Target, the addiction module toxin RelE from Bacteroidota: MSFNINYTPFFEKEFKKLYKKHRSLKDDLNKLINQLAENPQAGESIGNDCYKIRMSISSKGKGKSGGARIITHVKFVNEKVFLVSIYDKSDISTIAEEQILIRLQNIK

Starting binder, a nanobody: QLQLVESGGGLVQAGGSMRLSCAASGTISNLVMGWHRQAPGKQRELVAKILLFIPEYDDSVKGRFTISRDNTKNTVYLQMNSLKVEDTAVYYCAAARNPGAAPSYWGQGTQVTVSS

Here is the predicted structure of the unmutated complex.
Amino acid sequence: MSFNINYTPFFEKEFKKLYKKHRSLKDDLNKLINQLAENPQAGESIGNDCYKIRMSISSKGKGKSGGARIITHVKFVNEKVFLVSIYDKSDISTIAEEQILIRLQNIK
Amino acid sequence: QLQLVESGGGLVQAGGSMRLSCAASGTISNLVMGWHRQAPGKQRELVAKILLFIPEYDDSVKGRFTISRDNTKNTVYLQMNSLKVEDTAVYYCAAARNPGAAPSYWGQGTQVTVSS
Repeated sequence: MSFNINYTPFFEKEFKKLYKKHRSLKDDLNKLINQLAENPQAGESIGNDCYKIRMSISSKGKGKSGGARIITHVKFVNEKVFLVSIYDKSDISTIAEEQILIRLQNIK
Repeated sequence: QLQLVESGGGLVQAGGSMRLSCAASGTISNLVMGWHRQAPGKQRELVAKILLFIPEYDDSVKGRFTISRDNTKNTVYLQMNSLKVEDTAVYYCAAARNPGAAPSYWGQGTQVTVSS
């Protein structure tokens, strides 16, 4: 059983910004999407059916602090996973819960 | 087992526009979707592909064609503007599991004919 992977306008904007800096990001995300389709609860649970997943940024040099983080929201009844946010750990340490909750208001 | 069915092809005058659709029988969100074309006597060639929301185009169609997808409808589109006689071909919808991989699924094709 595979979940359908969706994304929010917030995620799309953040991804496009990072992709300009990290050319491997498209391939990196595709690998993560394949994982999420089969394992929708991947990552660390952060409440509200949301998870935080680590994703390597393959084009970053060795020794760089962490890769990207992706915040997901799982709608189990609909068999959907929404990609809510992506950020580079070297740019920010985490996204605030209040920002996550705001983004969830637009997910149906 | 994924089935892909193209629609929207036909006859159009040079300079005109046409929109192709590709309906998938299942989930396509984790697939690299694309359009290929085959002109008479030529090999099938990539026209455009899209991973998530990030498109890539062959240089011959860049600026004229736009690929898009709607994962909630399991549908992929190709908007073709400023059509040239050279665009005449059978257009195929295709899906690959990984970037750079050959497509694993193909539609039956739809004919696009551009007349001068």

The site combined a helical face of the target with a neighbouring strand. In the starting design, CDR1 residues T27 and S29 met the strand at target N4 and I5. CDR2 laid four hydrophobic side chains, L51, L52, F53 and I54, across a surface that included target Y7, F15, Y19, L29 and I33, while its E56 paired with target K26. In CDR3, P99 rested against target N30.

Numbering runs sequentially along each chain and follows no antibody scheme. Every structure and binding effect described here was predicted by computation, not measured.

## Mutant 1: I54F

I54F performed about as well as the starting design in silico and was not kept. Phenylalanine retained isoleucine's contacts with target F15, Y19 and K26 and also reached K16. The position seemed to accept a larger hydrophobic group without profiting from it.

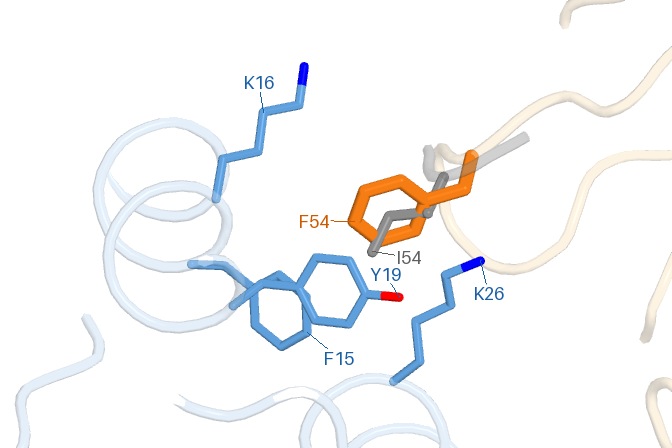
I54F, with the old side chain in gray, the new one in orange, and target F15, K16, Y19 and K26 in blue. Dashes in these pictures mark polar contacts in a single prediction; the discussion ignores those that don't recur across predictions.

## Mutant 2: I54H

I54H underperformed the starting design in silico. The mutant could not be placed reliably on the target. Since phenylalanine had been tolerated, histidine's polarity beside target F15 and Y19 was a likelier cause than its ring shape.

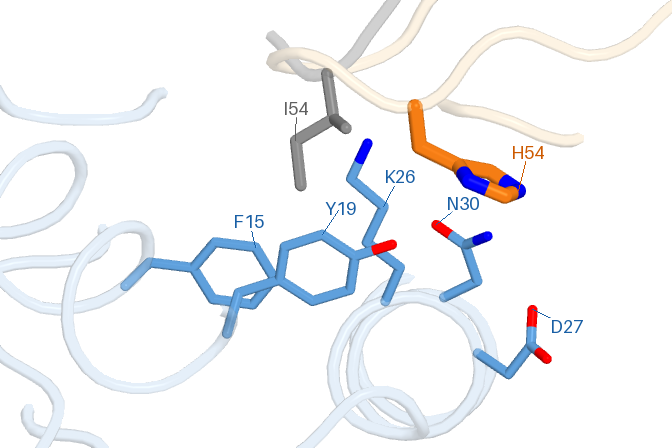
I54H with target F15, Y19, K26, D27 and N30.

## Mutant 3: L52G

In silico, L52G underperformed the start. Leucine had lain against target L29 and I33, and the glycine mutant had no dependable pose. Removing the side chain probably cost hydrophobic packing and may have loosened CDR2.

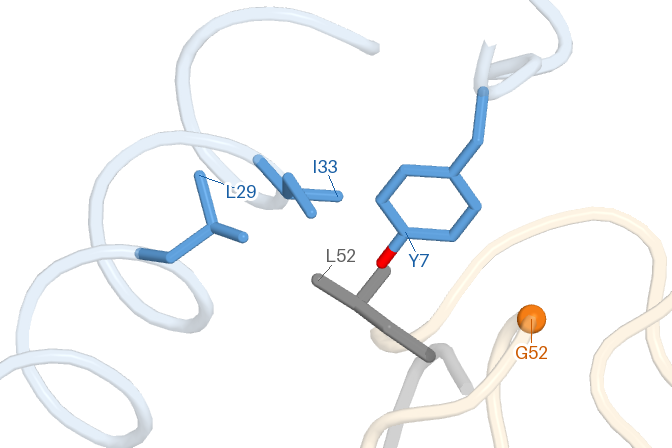
L52G near target Y7, L29 and I33.

## Mutant 4: E56W

With E56W, the binder underperformed the start in silico. Its placement was uncertain, but a bulky, neutral tryptophan could not have reproduced glutamate's salt bridge to target K26.

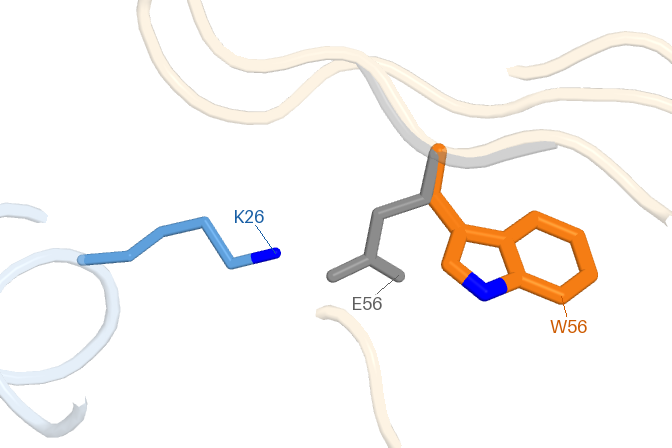
E56W laid onto the earlier design's pose, beside target K26.

## Mutant 5: E56D

E56D roughly matched the start in silico and was not carried forward. Aspartate, one carbon shorter, made no lasting contact with the target. The direct salt bridge to target K26 therefore seemed dispensable, at least while the negative charge remained.

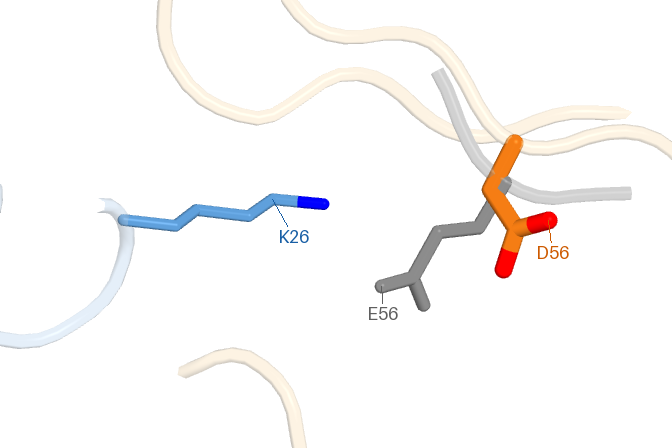
E56D and target K26.

## Mutant 6: E56Q

The E56Q mutant underperformed the start in silico. Glutamine has about the size of glutamate without its charge, and no trustworthy complex emerged. Together, the three substitutions suggested that a negative charge near target K26 mattered more than exact reach.

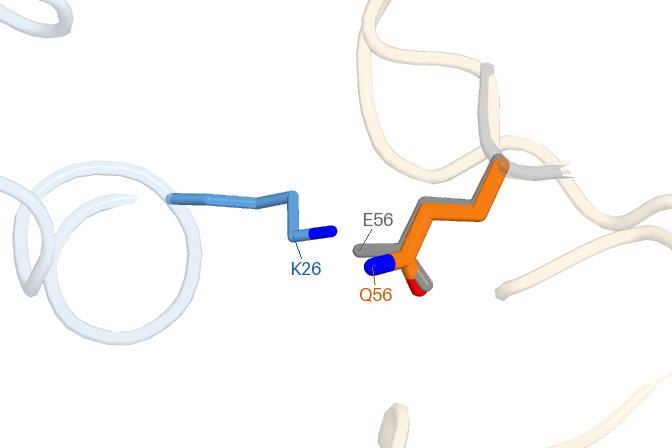
E56Q overlaid on the earlier design's pose, with target K26.

## Mutant 7: N98E

N98E, in CDR3, far outperformed the start in silico and became the running best. Asparagine had grazed target N30 and N34, and glutamate grazed only N30, so local contacts did not explain the gain.

Elsewhere, binder N30 gained packing against target I33 and a hydrogen bond to target N34, and binder S29 settled against target N4. Binder L52 left target I33 and now lay against target Y7, while binder I54 lost target Y19. The benefit may have been indirect, through a small reseating of the loops.

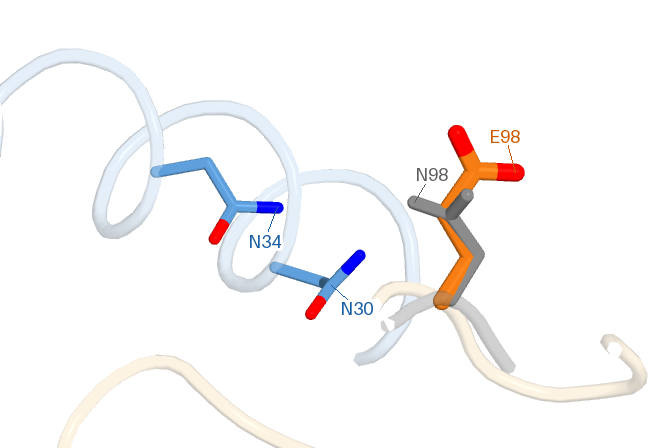
N98E beside target N30 and N34.

## Mutant 8: F53N

F53N underperformed the running best by a wide margin in silico. The phenylalanine ring had contacted target Y7, F11, E12, F15 and K16, and without it the binder could not be positioned with confidence. A small amide was probably a poor fit for a surface of aromatic rings and the carbon stems of charged residues.

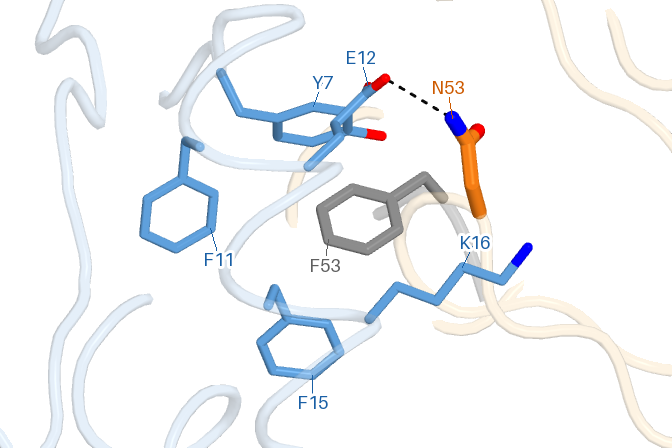
F53N among target Y7, F11, E12, F15 and K16.

## Mutant 9: N30S+L51E+L52V

The combination N30S+L51E+L52V underperformed the running best in silico. Binder N30 had packed against target I33, N34 and A37 and hydrogen-bonded to N34, whereas serine only brushed I33 and N34. Binder L51 had lain against target K26 and N30. Glutamate there formed a salt bridge to the first and a hydrogen bond to the second, but approached the like charge of target D27. Binder V52 kept the contact with target Y7.

The new polar contacts apparently did not cover the losses, though no single change could be blamed.

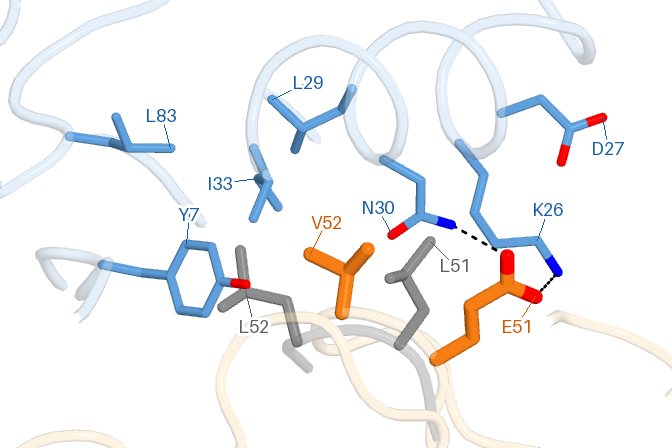
L51E and L52V with nearby target residues, including Y7, K26, D27 and N30.

## Mutant 10: G100N

G100N outperformed the running best in silico and was carried forward with N98E. Neither glycine nor asparagine touched the target consistently. Nearby, however, binder R97 gained a backbone hydrogen bond to target N30 and binder P99 reached target K26, while binder T27 eased away from target N4. Replacing a flexible glycine may have favored a more suitable CDR3 shape.

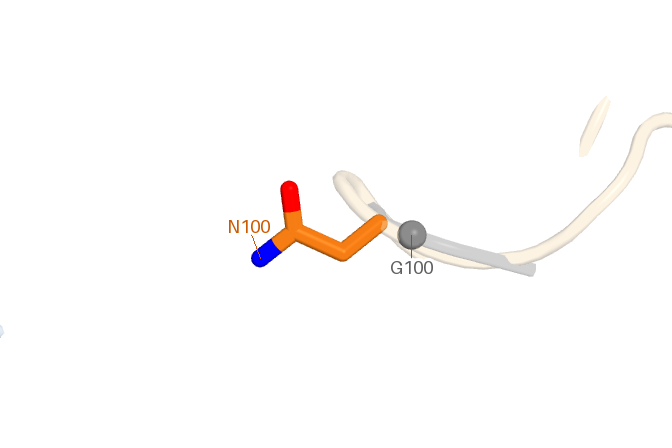
G100N, with no target residue close enough to be drawn.

## Mutant 11: L52I

In silico, L52I greatly underperformed the new running best. Leucine had rested on target Y7, while isoleucine lay against target L29 and I33. CDR1 gained contacts with target N4, but binder N30 lost its packing on target I33 and its bond to N34, and binder R97 lost its backbone bond to target N30. Isoleucine branches closer to the backbone, and that difference in shape may have shifted the whole interface.

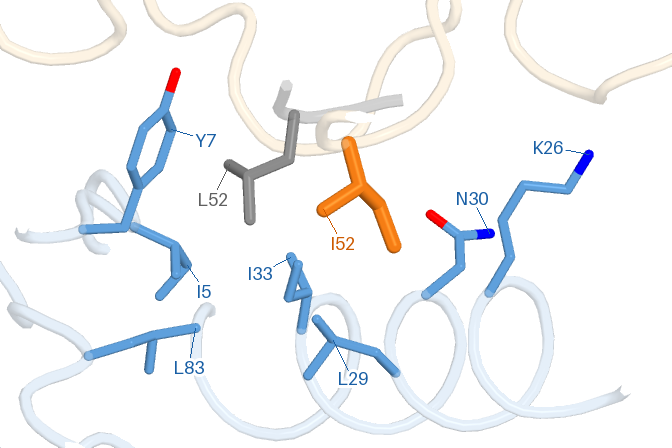
L52I surrounded by target residues including Y7, L29, I33 and L83.

## Mutant 12: E98G

E98G heavily underperformed the running best in silico. Both residues only skimmed target N30. The losses lay elsewhere: binder N30 gave up its bond to target N34 and its contact with A37, and binder R97 lost its backbone bond. As with N98E, position 98 seemed to act indirectly, through charge or loop conformation.

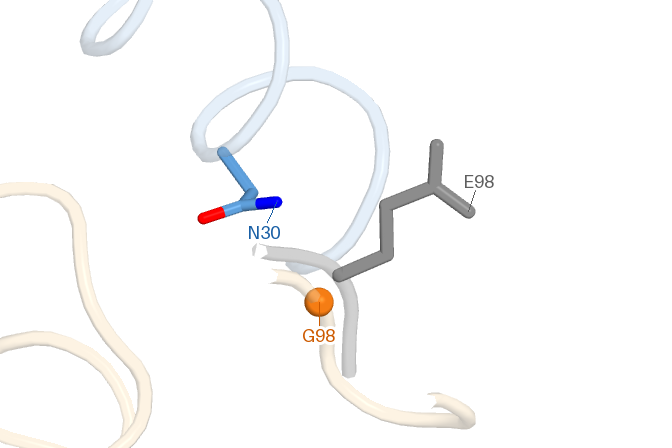
E98G next to target N30.

## Mutant 13: T27A+S29K+L52V

Together, T27A+S29K+L52V far underperformed the running best in silico. No reliable pose was obtained. Binder T27 had made only glancing contact, S29 had fitted against target N4 and I5 with a hydrogen bond to the I5 backbone, and L52 had met target Y7. A long lysine may have crowded the strand, but its effect was not isolated.

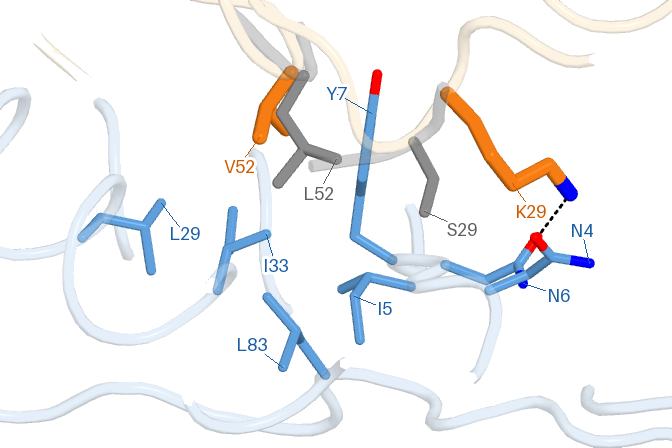
S29K and L52V with target residues including N4, I5, Y7 and I33.

## Mutant 14: N30D

The binder change N30D sharply underperformed the running best in silico. Asparagine had contacted target I33 and A37 and hydrogen-bonded to N34, while the mutant's placement was uncertain. Aspartate has nearly the same shape, so the likely costs were a lost hydrogen-bond donor and a charge set against nonpolar surface.

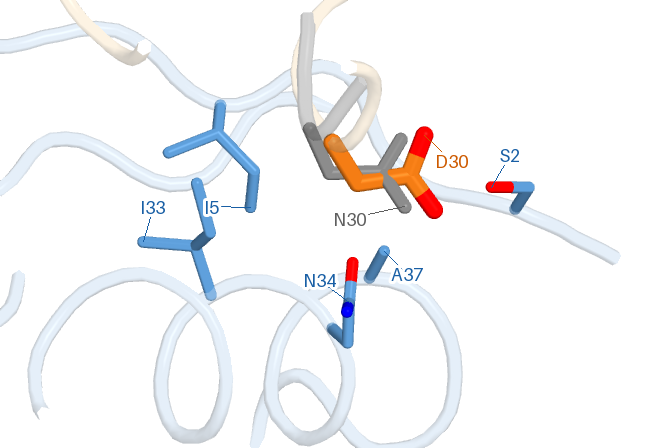
N30D laid onto the earlier design's pose, with target S2, I5, I33, N34 and A37.

## Mutant 15: L51I+F53Q+P99K

L51I+F53Q+P99K underperformed the running best severely in silico. The complex could not be modelled with confidence. Binder L51 and P99 had both leaned on target K26 and N30, and F53 had occupied the aromatic patch. Losing that ring echoed F53N, but altered branching at 51 or a positive charge near target K26 could also have contributed.

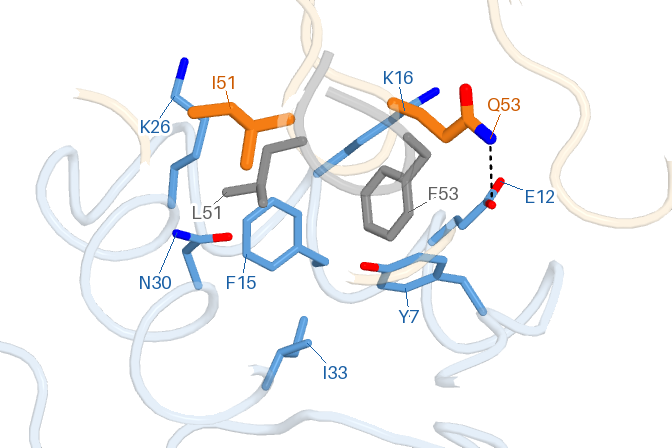
F53Q and L51I with target residues including Y7, F15, K26 and N30.

## Mutant 16: T27S+E98D+P99D

T27S+E98D+P99D outperformed the running best in silico, and all three changes were kept. Where binder T27 and E98 had made only faint contact, S27 hydrogen-bonded to target N4 and D98 to target N34. Binder D99 exchanged proline's packing for a salt bridge with target K26 and a backbone hydrogen bond to target N30, despite lying near target D27.

CDR1 also rearranged. Binder S29 left target I5 to hydrogen-bond with N4, and binder N30 bonded to the backbone of target F3 and I5. This polar network plausibly explained the gain, which could not be assigned to one change.

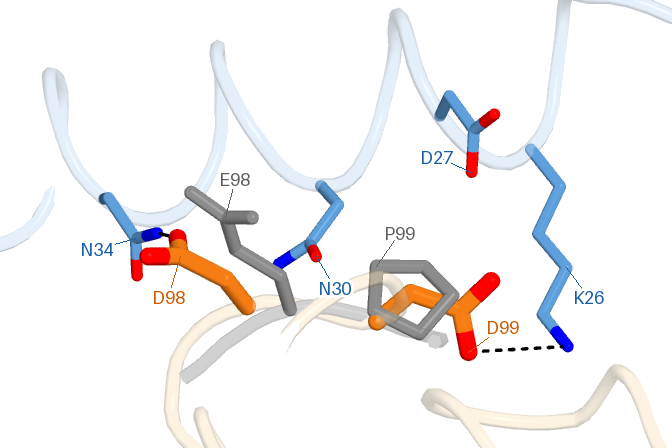
P99D and E98D beside target K26, D27, N30 and N34.

## Mutant 17: V32A+L51W+R97K

Against the updated running best, V32A+L51W+R97K greatly underperformed in silico. Tryptophan kept leucine's contacts with target K26, N30 and I33 and added L29. However, binder K97 lost arginine's backbone bonds to target N30 and N34, and A32 lost valine's light touch on target N30. Binder N30 also left target I33, and binder I54 left Y19. The large ring may have displaced its neighbours, although the three effects could not be separated.

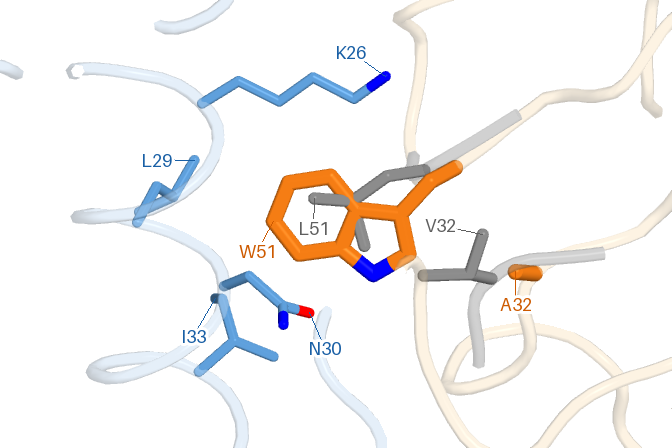
L51W and V32A near target K26, L29, N30 and I33.

## What this target wants from a binder

The overall best was mutant 16, which carried T27S+N98D+P99D+G100N relative to the start. It far outperformed the start in silico, with a confidently predicted interface.

Its sequence: QLQLVESGGGLVQAGGSMRLSCAASGSISNLVMGWHRQAPGKQRELVAKILLFIPEYDDSVKGRFTISRDNTKNTVYLQMNSLKVEDTAVYYCAAARDDNAAPSYWGQGTQVTVSS

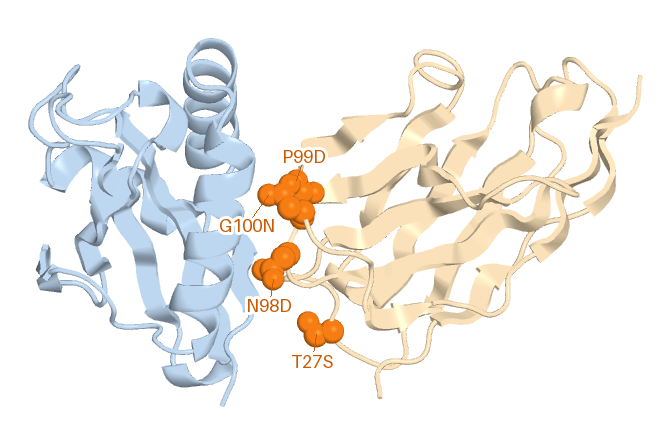
The final complex, with the target in pale blue, the binder in pale orange, and side chains that differ from the start as orange spheres.

The predictions favored a hydrophobic centre in CDR2: an aromatic F53 against target Y7, F11 and F15, leucine at 52 against target Y7 and I33, and isoleucine or phenylalanine at 54 beside target F15 and Y19. Binder L51 also stayed, though alternatives were tested only in combinations.

Around that centre, they favored an acidic residue at binder position 56, near target K26, and another at 98. The best combination added binder D99 against target K26 and N100 hydrogen-bonded to target D27, with R97 making backbone bonds to target N30 and N34. Along the target's F3 to I5 segment, it used the small, neutral hydrogen-bonding residues S27, S29 and N30.

In the binder, the predictions disfavored polar residues at 53 or 54, neutral ones at 56, aspartate at 30, and glycine at 52, 98 or 100. Even conservative changes such as L52I and N30D carried large predicted costs.